Biochemist: The target is the regulatory protein RecX from Bacteroidales, possibly just one domain of it: MTNRPPRKPISPTAALNKAAALCARSEQASGDIYAKLTGWGLTTEEADGVMKQLISENYLNDERYARAYCRDKMRFNGWGRIKVAFMLKSKGIGKSHIEAVLAEVNEEEYIATLRRLLQAKWRDVRGKEPMQARASMMRFAASRGFEPNVFYPVIDEVMGGDSDA

The starting design is a 74-residue minibinder: DESFATLAELIYIAKFSLEEFGKMDEKEKPMLIEFLRTLKADLREAYKNEDEENKEIIEKLFKIAEELIKMLKQ

Co-folded model of the target and the binder:
Amino acid sequence: MTNRPPRKPISPTAALNKAAALCARSEQASGDIYAKLTGWGLTTEEADGVMKQLISENYLNDERYARAYCRDKMRFNGWGRIKVAFMLKSKGIGKSHIEAVLAEVNEEEYIATLRRLLQAKWRDVRGKEPMQARASMMRFAASRGFEPNVFYPVIDEVMGGDSDA
Amino acid sequence: DESFATLAELIYIAKFSLEEFGKMDEKEKPMLIEFLRTLKADLREAYKNEDEENKEIIEKLFKIAEELIKMLKQ
Repeated sequence: MTNRPPRKPISPTAALNKAAALCARSEQASGDIYAKLTGWGLTTEEADGVMKQLISENYLNDERYARAYCRDKMRFNGWGRIKVAFMLKSKGIGKSHIEAVLAEVNEEEYIATLRRLLQAKWRDVRGKEPMQARASMMRFAASRGFEPNVFYPVIDEVMGGDSDA
Repeated sequence: DESFATLAELIYIAKFSLEEFGKMDEKEKPMLIEFLRTLKADLREAYKNEDEENKEIIEKLFKIAEELIKMLKQ
């Protein structure tokens, strides 16, 4: 026996139109749309039907979503590959889609973004004891999701370039 | 600057990286081991100032970092 909160039932057709409108405004992860469909009151069978139609009409495409997400987060949030991958996995995006999208990342632009971020971070921490400043820069780069094999050389470059001046 | 929540995120990102990206050449392993040891030191410092619930979580994070270091030395 379940005692649901009162809410107006939504038909599968109305849910389809509502979900399609969301997808037309911006890319959507399939898992996010599925959660909305069930939250609007669709049964599992109804939600599956709506999902199949959204995919067949190309409103939903998880690889397209992942590509847009990666581009947005790297450009506007300065995230590295690991954090993008971590967040995409948490959104239910398949590993093969994540790997394909990350393989498209331009390495020179990736490192240039990291360098800019670390140059700004160095200005904040260079008054500290040098090993303490280095540790702070490592934690910052890692928290943005950059790989140690990528950020260690860039940190050394940024810290070494200033001390040569 | 290094809140307990930040250290937890760093440990789980490192774990995710090793589990999902998999490969690591021999010259890269020492860098990641050093990073994990730095995080362990920060966890020890955070441990001193936390309540019992958070101390238990820090102990789990410390153990994860140790397991990752063991994996990298293997």

How does it sit on the target?

Structural biologist: It has no reliable placement. All structures and binding effects here are computed predictions, not laboratory measurements.

Biochemist: The first trial is Leu10Ile + Glu20Asn, in the binder's first helix, with no dependable contacts beforehand. Which way does predicted binding move?

Structural biologist: Sharply upward in the prediction, making this the running best. Ile10 rests against the target's Arg139, Ala142 and Ser143, while Asn20 hydrogen-bonds to its Lys89 and, through backbone, Lys95. Nonpolar packing and polar pairing may both help, but their shares are unknown.

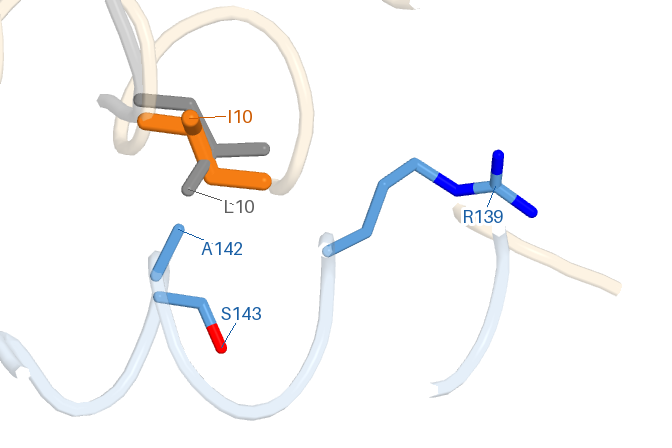
Leu10Ile beside target Arg139, Ala142 and Ser143, with the old side chain gray, the new one orange and target residues blue. In every panel, a dashed line is a polar contact in that particular model; a bond that most other predictions lack is treated as absent in the text.

Biochemist: Ile13, in the same helix, touches the target's Ile82. Would Ile13Leu be expected to lose grip?

Structural biologist: No, its predicted grip tightens, and the change is kept. Leu13 reaches target Phe86 as well as Ile82. Branching farther from the backbone probably suits this hydrophobic patch.

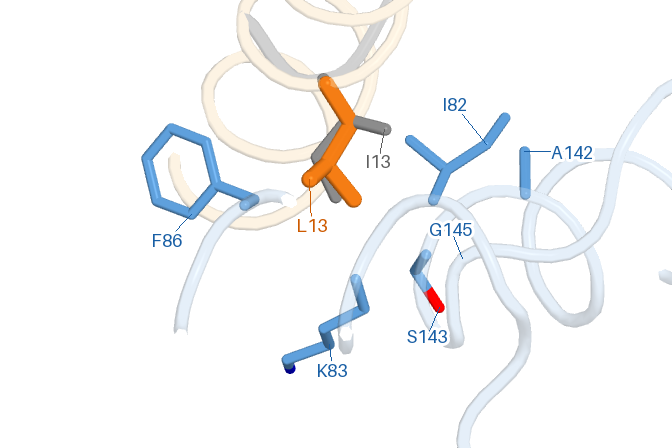
Ile13Leu near target Ile82, Lys83 and Phe86.

Biochemist: Glu9 forms a salt bridge with target Lys83, and Ile10 lies against target Arg139, Ala142 and Ser143. What does Glu9Lys + Ile10Met do?

Structural biologist: It greatly weakens predicted binding and is dropped. Lys9 only grazes Ser143, and Met10 loses that residue. Replacing the bridge with like charges probably hurts, despite new contacts from the binder's Glu34 and Phe35.

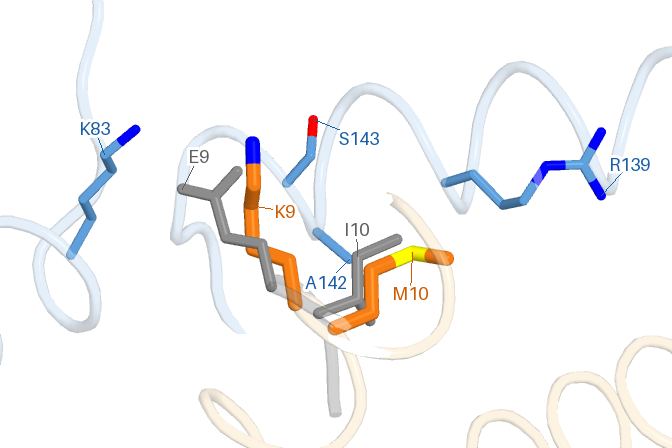
Glu9Lys + Ile10Met near target Lys83, Arg139, Ala142 and Ser143.

Biochemist: Phe35, in the second helix, covers target Met138, Arg139, Ala142 and Phe151. Would Phe35His be expected to raise or lower binding?

Structural biologist: It is predicted to lower it greatly, so Phe35 stays. The binder no longer has a dependable pose. Histidine's polar ring seems poorly suited to this largely nonpolar surface.

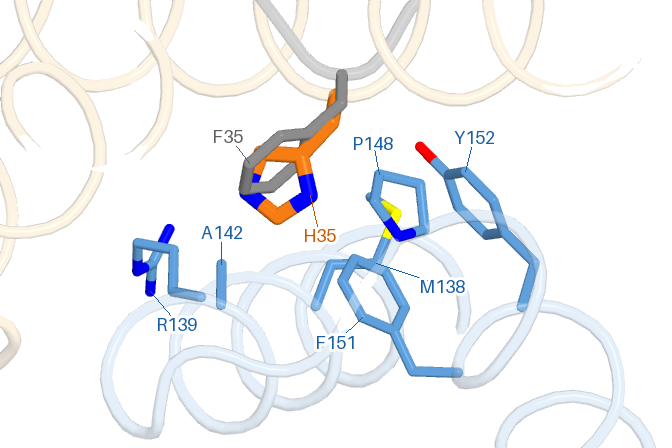
Phe35His near target Met138, Arg139, Ala142 and Phe151.

Biochemist: Glu9Ala replaces the partner of target Lys83. Which direction does modelled binding take?

Structural biologist: Predicted binding deteriorates, so Glu9 stays. Ala9 makes no lasting target contact. This single change suggests that the salt bridge itself is valuable.

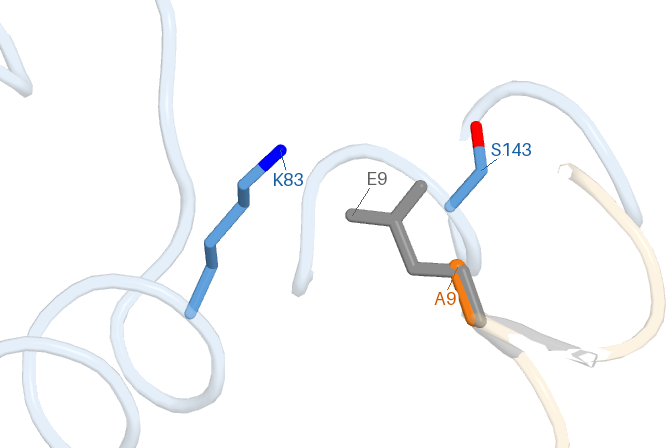
Glu9Ala near target Lys83 and Ser143.

Biochemist: Leu13 touches target Ile82 and Phe86, and Asp42, in the second helix, pairs with target Arg139. Would Leu13Arg + Asp42Tyr be predicted to lose grip?

Structural biologist: Yes, the modelled grip loosens drastically, and the pair is discarded. The placement becomes uncertain. A charge on a hydrophobic patch or the loss of an ion pair could each be responsible.

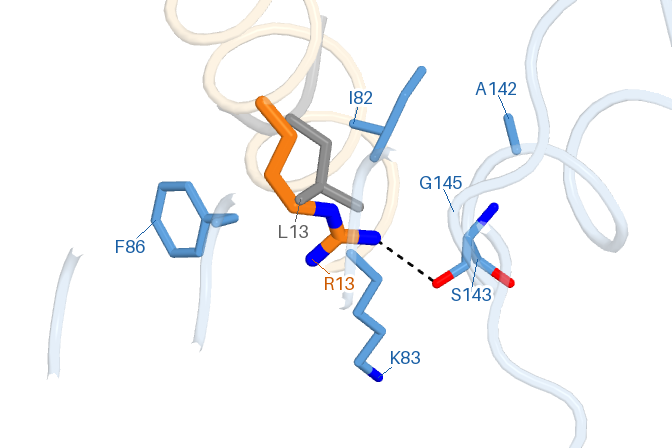
Leu13Arg near target Ile82, Lys83 and Phe86.

Biochemist: Neither Asp1, at the binder's tip, nor Thr38, in its second helix, holds steadily to the target. What does Asp1Ser + Thr38Leu do?

Structural biologist: It strengthens predicted binding, and both changes carry forward. Ser1 stays free, while Leu38 reaches target Ala135. The longer nonpolar side chain is the likelier contributor, though it is not tried alone.

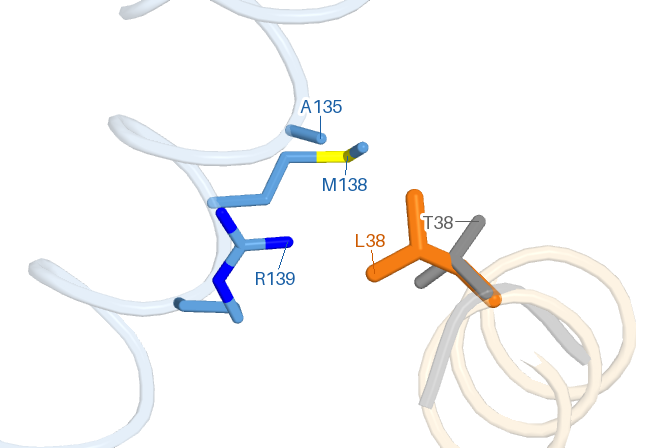
Thr38Leu near target Ala135, Met138 and Arg139.

Biochemist: Ile10 meets target Arg139, Ala142 and Ser143, while Phe35 now meets Met138, Ala142 and Phe151. Is Ile10Tyr + Phe35Met predicted to raise or lower binding?

Structural biologist: The prediction lowers it greatly, so neither is kept. Tyr10 retains only Ala142, and Met35 lies on Met138 and Arg139. Both may fit less snugly, and added contacts from binder Met31 and Leu39 do not compensate.

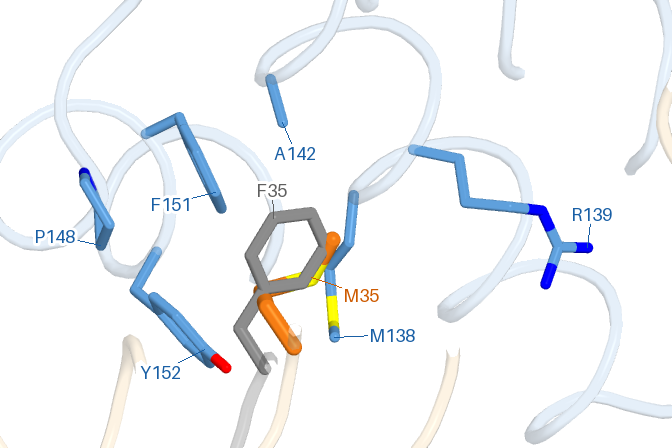
Phe35Met near target Met138, Arg139, Ala142 and Phe151.

Biochemist: Phe16, in the first helix, rests on target Ala85, Phe86 and Lys89, and Phe21, in the following loop, on Ala85 and Glu99. Which way does Phe16Lys + Phe21Tyr go?

Structural biologist: Steeply downward in the model, which cannot place the binder reliably, so both phenylalanines stay. Lys16 would trade aromatic packing for positive charge near target Lys89, a plausible cause, though Tyr21 may contribute.

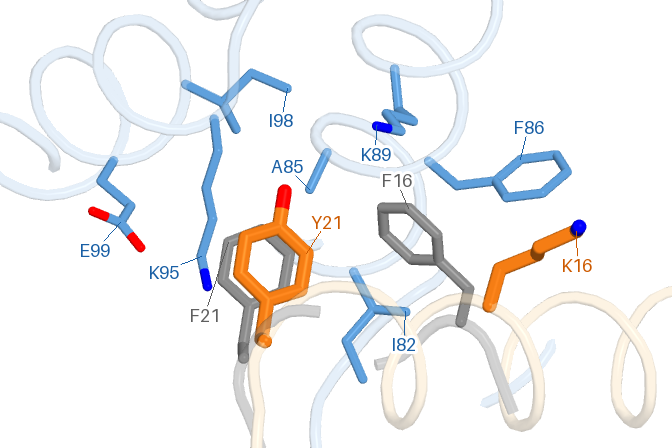
Phe16Lys + Phe21Tyr near target Ala85, Phe86, Lys89 and Glu99.

Biochemist: Leu7, in the first helix, just brushes target Arg139, and Glu34, in the second, brushes target Tyr152. Would Leu7Ala + Glu34Lys be expected to lose grip?

Structural biologist: Yes, its predicted grip loosens, and it is set aside. Ala7 loses touch, while Lys34 still skims Tyr152. Those small differences explain little, though Lys34 might be repelled by target Arg134.

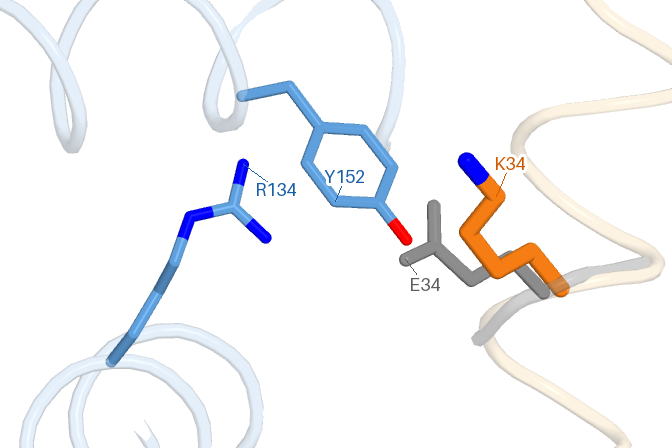
Glu34Lys near target Arg134 and Tyr152.

Biochemist: With Glu9 bridging to target Lys83 and Glu34 grazing target Tyr152, what does Glu9Ile + Glu34Tyr do?

Structural biologist: It weakens computed binding, so both glutamates remain. Ile9 only skims target Ser143, and Tyr34 target Met131 and Met138. Binder Leu39 gains contact with Arg139, but the missing salt bridge probably matters more.

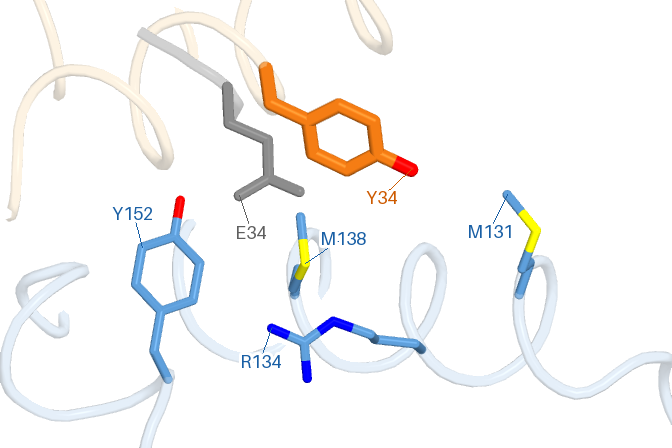
Glu34Tyr near target Met131, Arg134, Met138 and Tyr152.

Biochemist: Glu28, in the second helix, touches and hydrogen-bonds to target Asn149, while Phe35 covers target Met138, Ala142 and Phe151. Would Glu28Gln + Phe35Ala be expected to raise or lower binding?

Structural biologist: It is expected to lower it, so the running best stands. Gln28 touches Asn149 without the hydrogen bond. Ala35 contacts Met138 and Tyr152, with a backbone hydrogen bond to the latter, and binder Met31 and Leu32 reach target Pro148. That apparently cannot offset the lost bond and bulk.

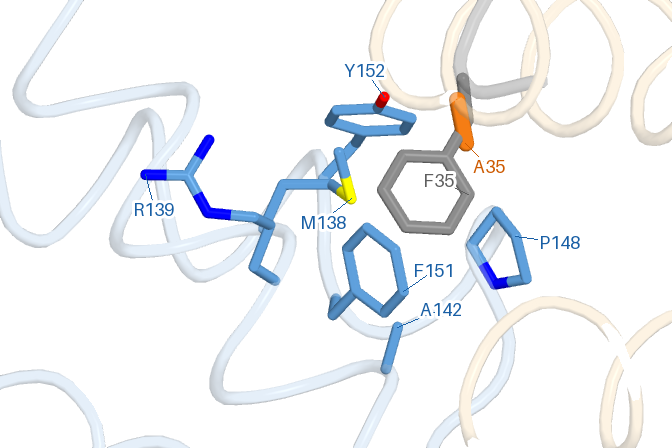
Phe35Ala near target Met138, Ala142, Phe151 and Tyr152.

Biochemist: Glu2, near the binder's tip, forms a salt bridge with target Arg139, and Phe16 lies on target Ala85, Phe86 and Lys89. Which way does Glu2Tyr + Phe16Tyr move computed binding?

Structural biologist: Far downward in the prediction, and it is not kept. Tyr2 touches target Ser136 and Arg139 and hydrogen-bonds to the backbone of Phe140. Tyr16 keeps its neighbors and bonds to Ala85's backbone. Other contacts appear too, so the lost salt bridge is only a tentative explanation.

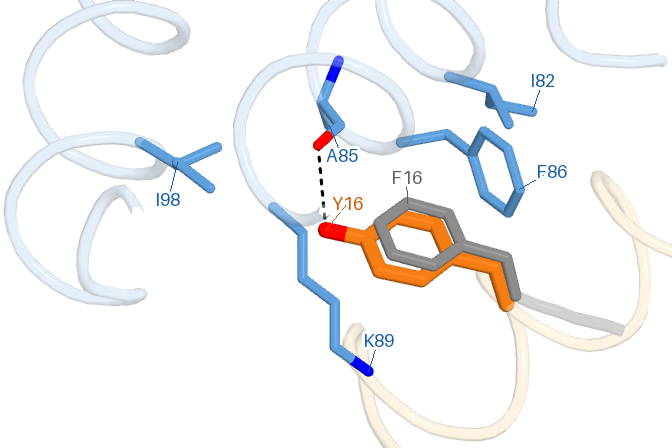
Phe16Tyr near target Ala85, Phe86 and Lys89.

Biochemist: Would Phe16Tyr alone, at that same patch, be expected to lose grip?

Structural biologist: Yes, the predicted grip loosens, so Phe16 stays. Tyr16 touches the same residues, but binder Asn20 loses its hydrogen bond to Lys89, Phe21 leaves Ala85, and Met31 leaves target Asn149. The hydroxyl may nudge the binder out of position.

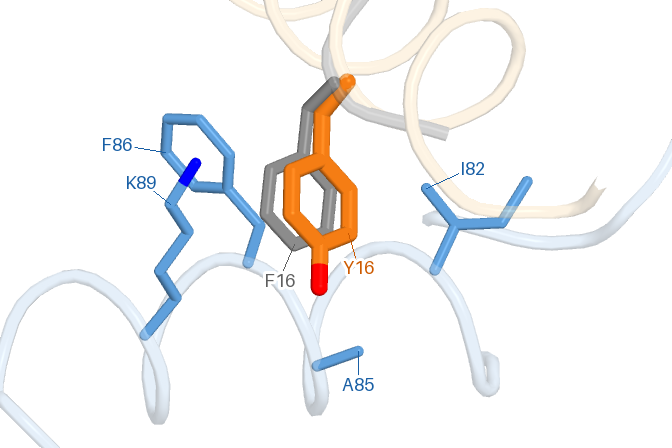
Phe16Tyr near target Ile82, Ala85, Phe86 and Lys89.

Biochemist: Ile10 sits on target Arg139, Ala142 and Ser143, and Glu28 bonds to target Asn149. What does Ile10Ser + Glu28Asp do?

Structural biologist: It greatly weakens modelled binding and is dropped. Both new residues only graze the old partners, and the hydrogen bond disappears. The shorter side chains probably lack reach.

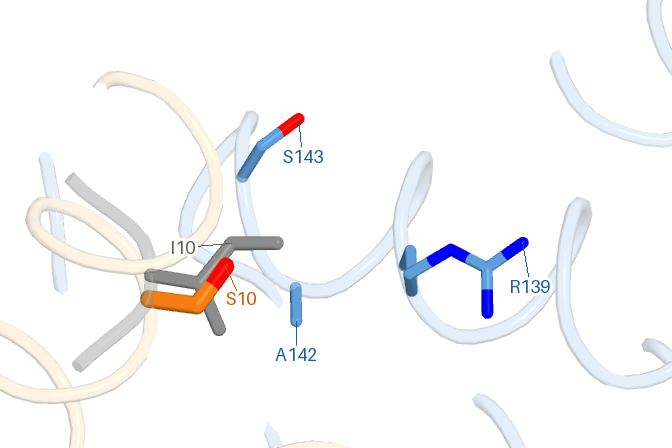
Ile10Ser near target Arg139, Ala142 and Ser143.

Biochemist: Leu32, in the second helix, scarcely reaches target Pro148, and Phe35 covers target Met138, Ala142 and Phe151. Is Leu32Met + Phe35Leu predicted to raise or lower binding?

Structural biologist: It is predicted to raise it, giving a new running best. Met32 settles onto Pro148, while Leu35 keeps only Ala142. Binder Met31 also gains Pro148, Glu34 gains Met138, and Phe21 gains target Leu102. A smaller, still hydrophobic residue beside a flexible methionine may seat the helix better, though neither is isolated.

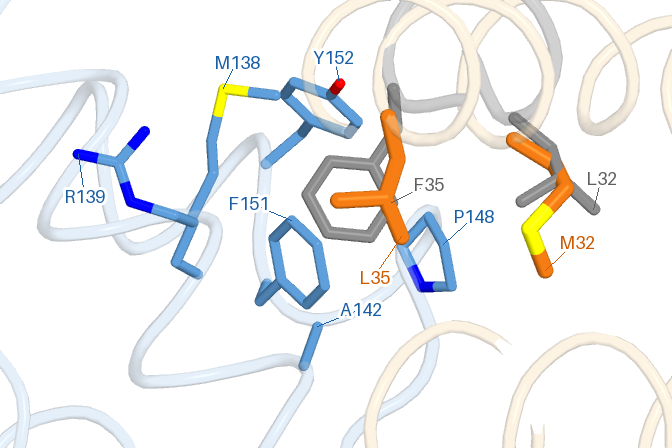
Leu32Met + Phe35Leu near target Met138, Ala142, Pro148 and Phe151.

Biochemist: Glu34 now touches target Met138 and hydrogen-bonds to Tyr152, while Phe16 still rests on target Ala85, Phe86 and Lys89. Which way does Phe16Tyr + Glu34Met go?

Structural biologist: Predicted binding shows no clear change, so the running best stays. Tyr16 adds a hydrogen bond to Ala85's backbone, but binder Asn20 loses its bond to Lys89, and Met34 keeps only its packing against Tyr152. Gains and losses may cancel.

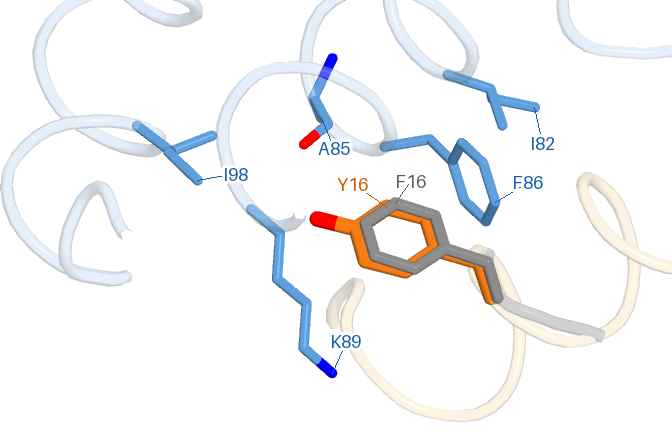
Phe16Tyr near target Ala85, Phe86, Lys89 and Ile98.

Biochemist: Which design is best overall?

Structural biologist: The one carrying Asp1Ser + Leu10Ile + Ile13Leu + Glu20Asn + Leu32Met + Phe35Leu + Thr38Leu. It has a confident modelled interface and far better predicted binding than the start: SESFATLAEIIYLAKFSLENFGKMDEKEKPMMIELLRLLKADLREAYKNEDEENKEIIEKLFKIAEELIKMLKQ

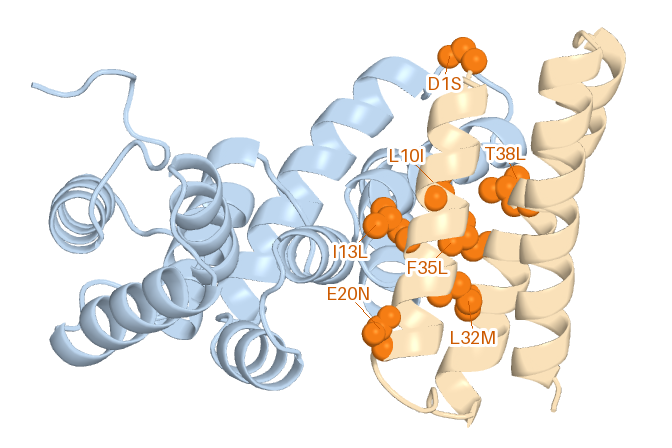
The final complex, with the target pale blue, the binder pale orange and side chains that differ from the start as orange spheres.

Biochemist: So what does this target want from a binder?

Structural biologist: The predictions favor nonpolar packing on two target regions. On one, the binder's Leu13, Phe16 and Phe21 cover Ile82, Ala85, Phe86 and Leu102. On the other, its Ile10, Leu35 and Leu38 cover the helix from Ala135 to Ser143, with Met31 and Met32 on Pro148. Position 35 seems to need a sizeable hydrophobic side chain, but not necessarily a ring.

They also favor polar partners around that packing: binder Glu9 for target Lys83, Glu2 and Asp42 for Arg139, Asn20 for Lys89, and Glu28 for Asn149. Glu9 has the clearest support, since the others change only in pairs.

They disfavor removing Glu9's charge or putting histidine at 35, and tyrosine at 16 brings no gain. More tentatively, they argue against positive charges at 13 or 16 and against shortening 10 or 28. Extra contacts alone do not ensure better predicted binding, especially when a salt bridge is the price.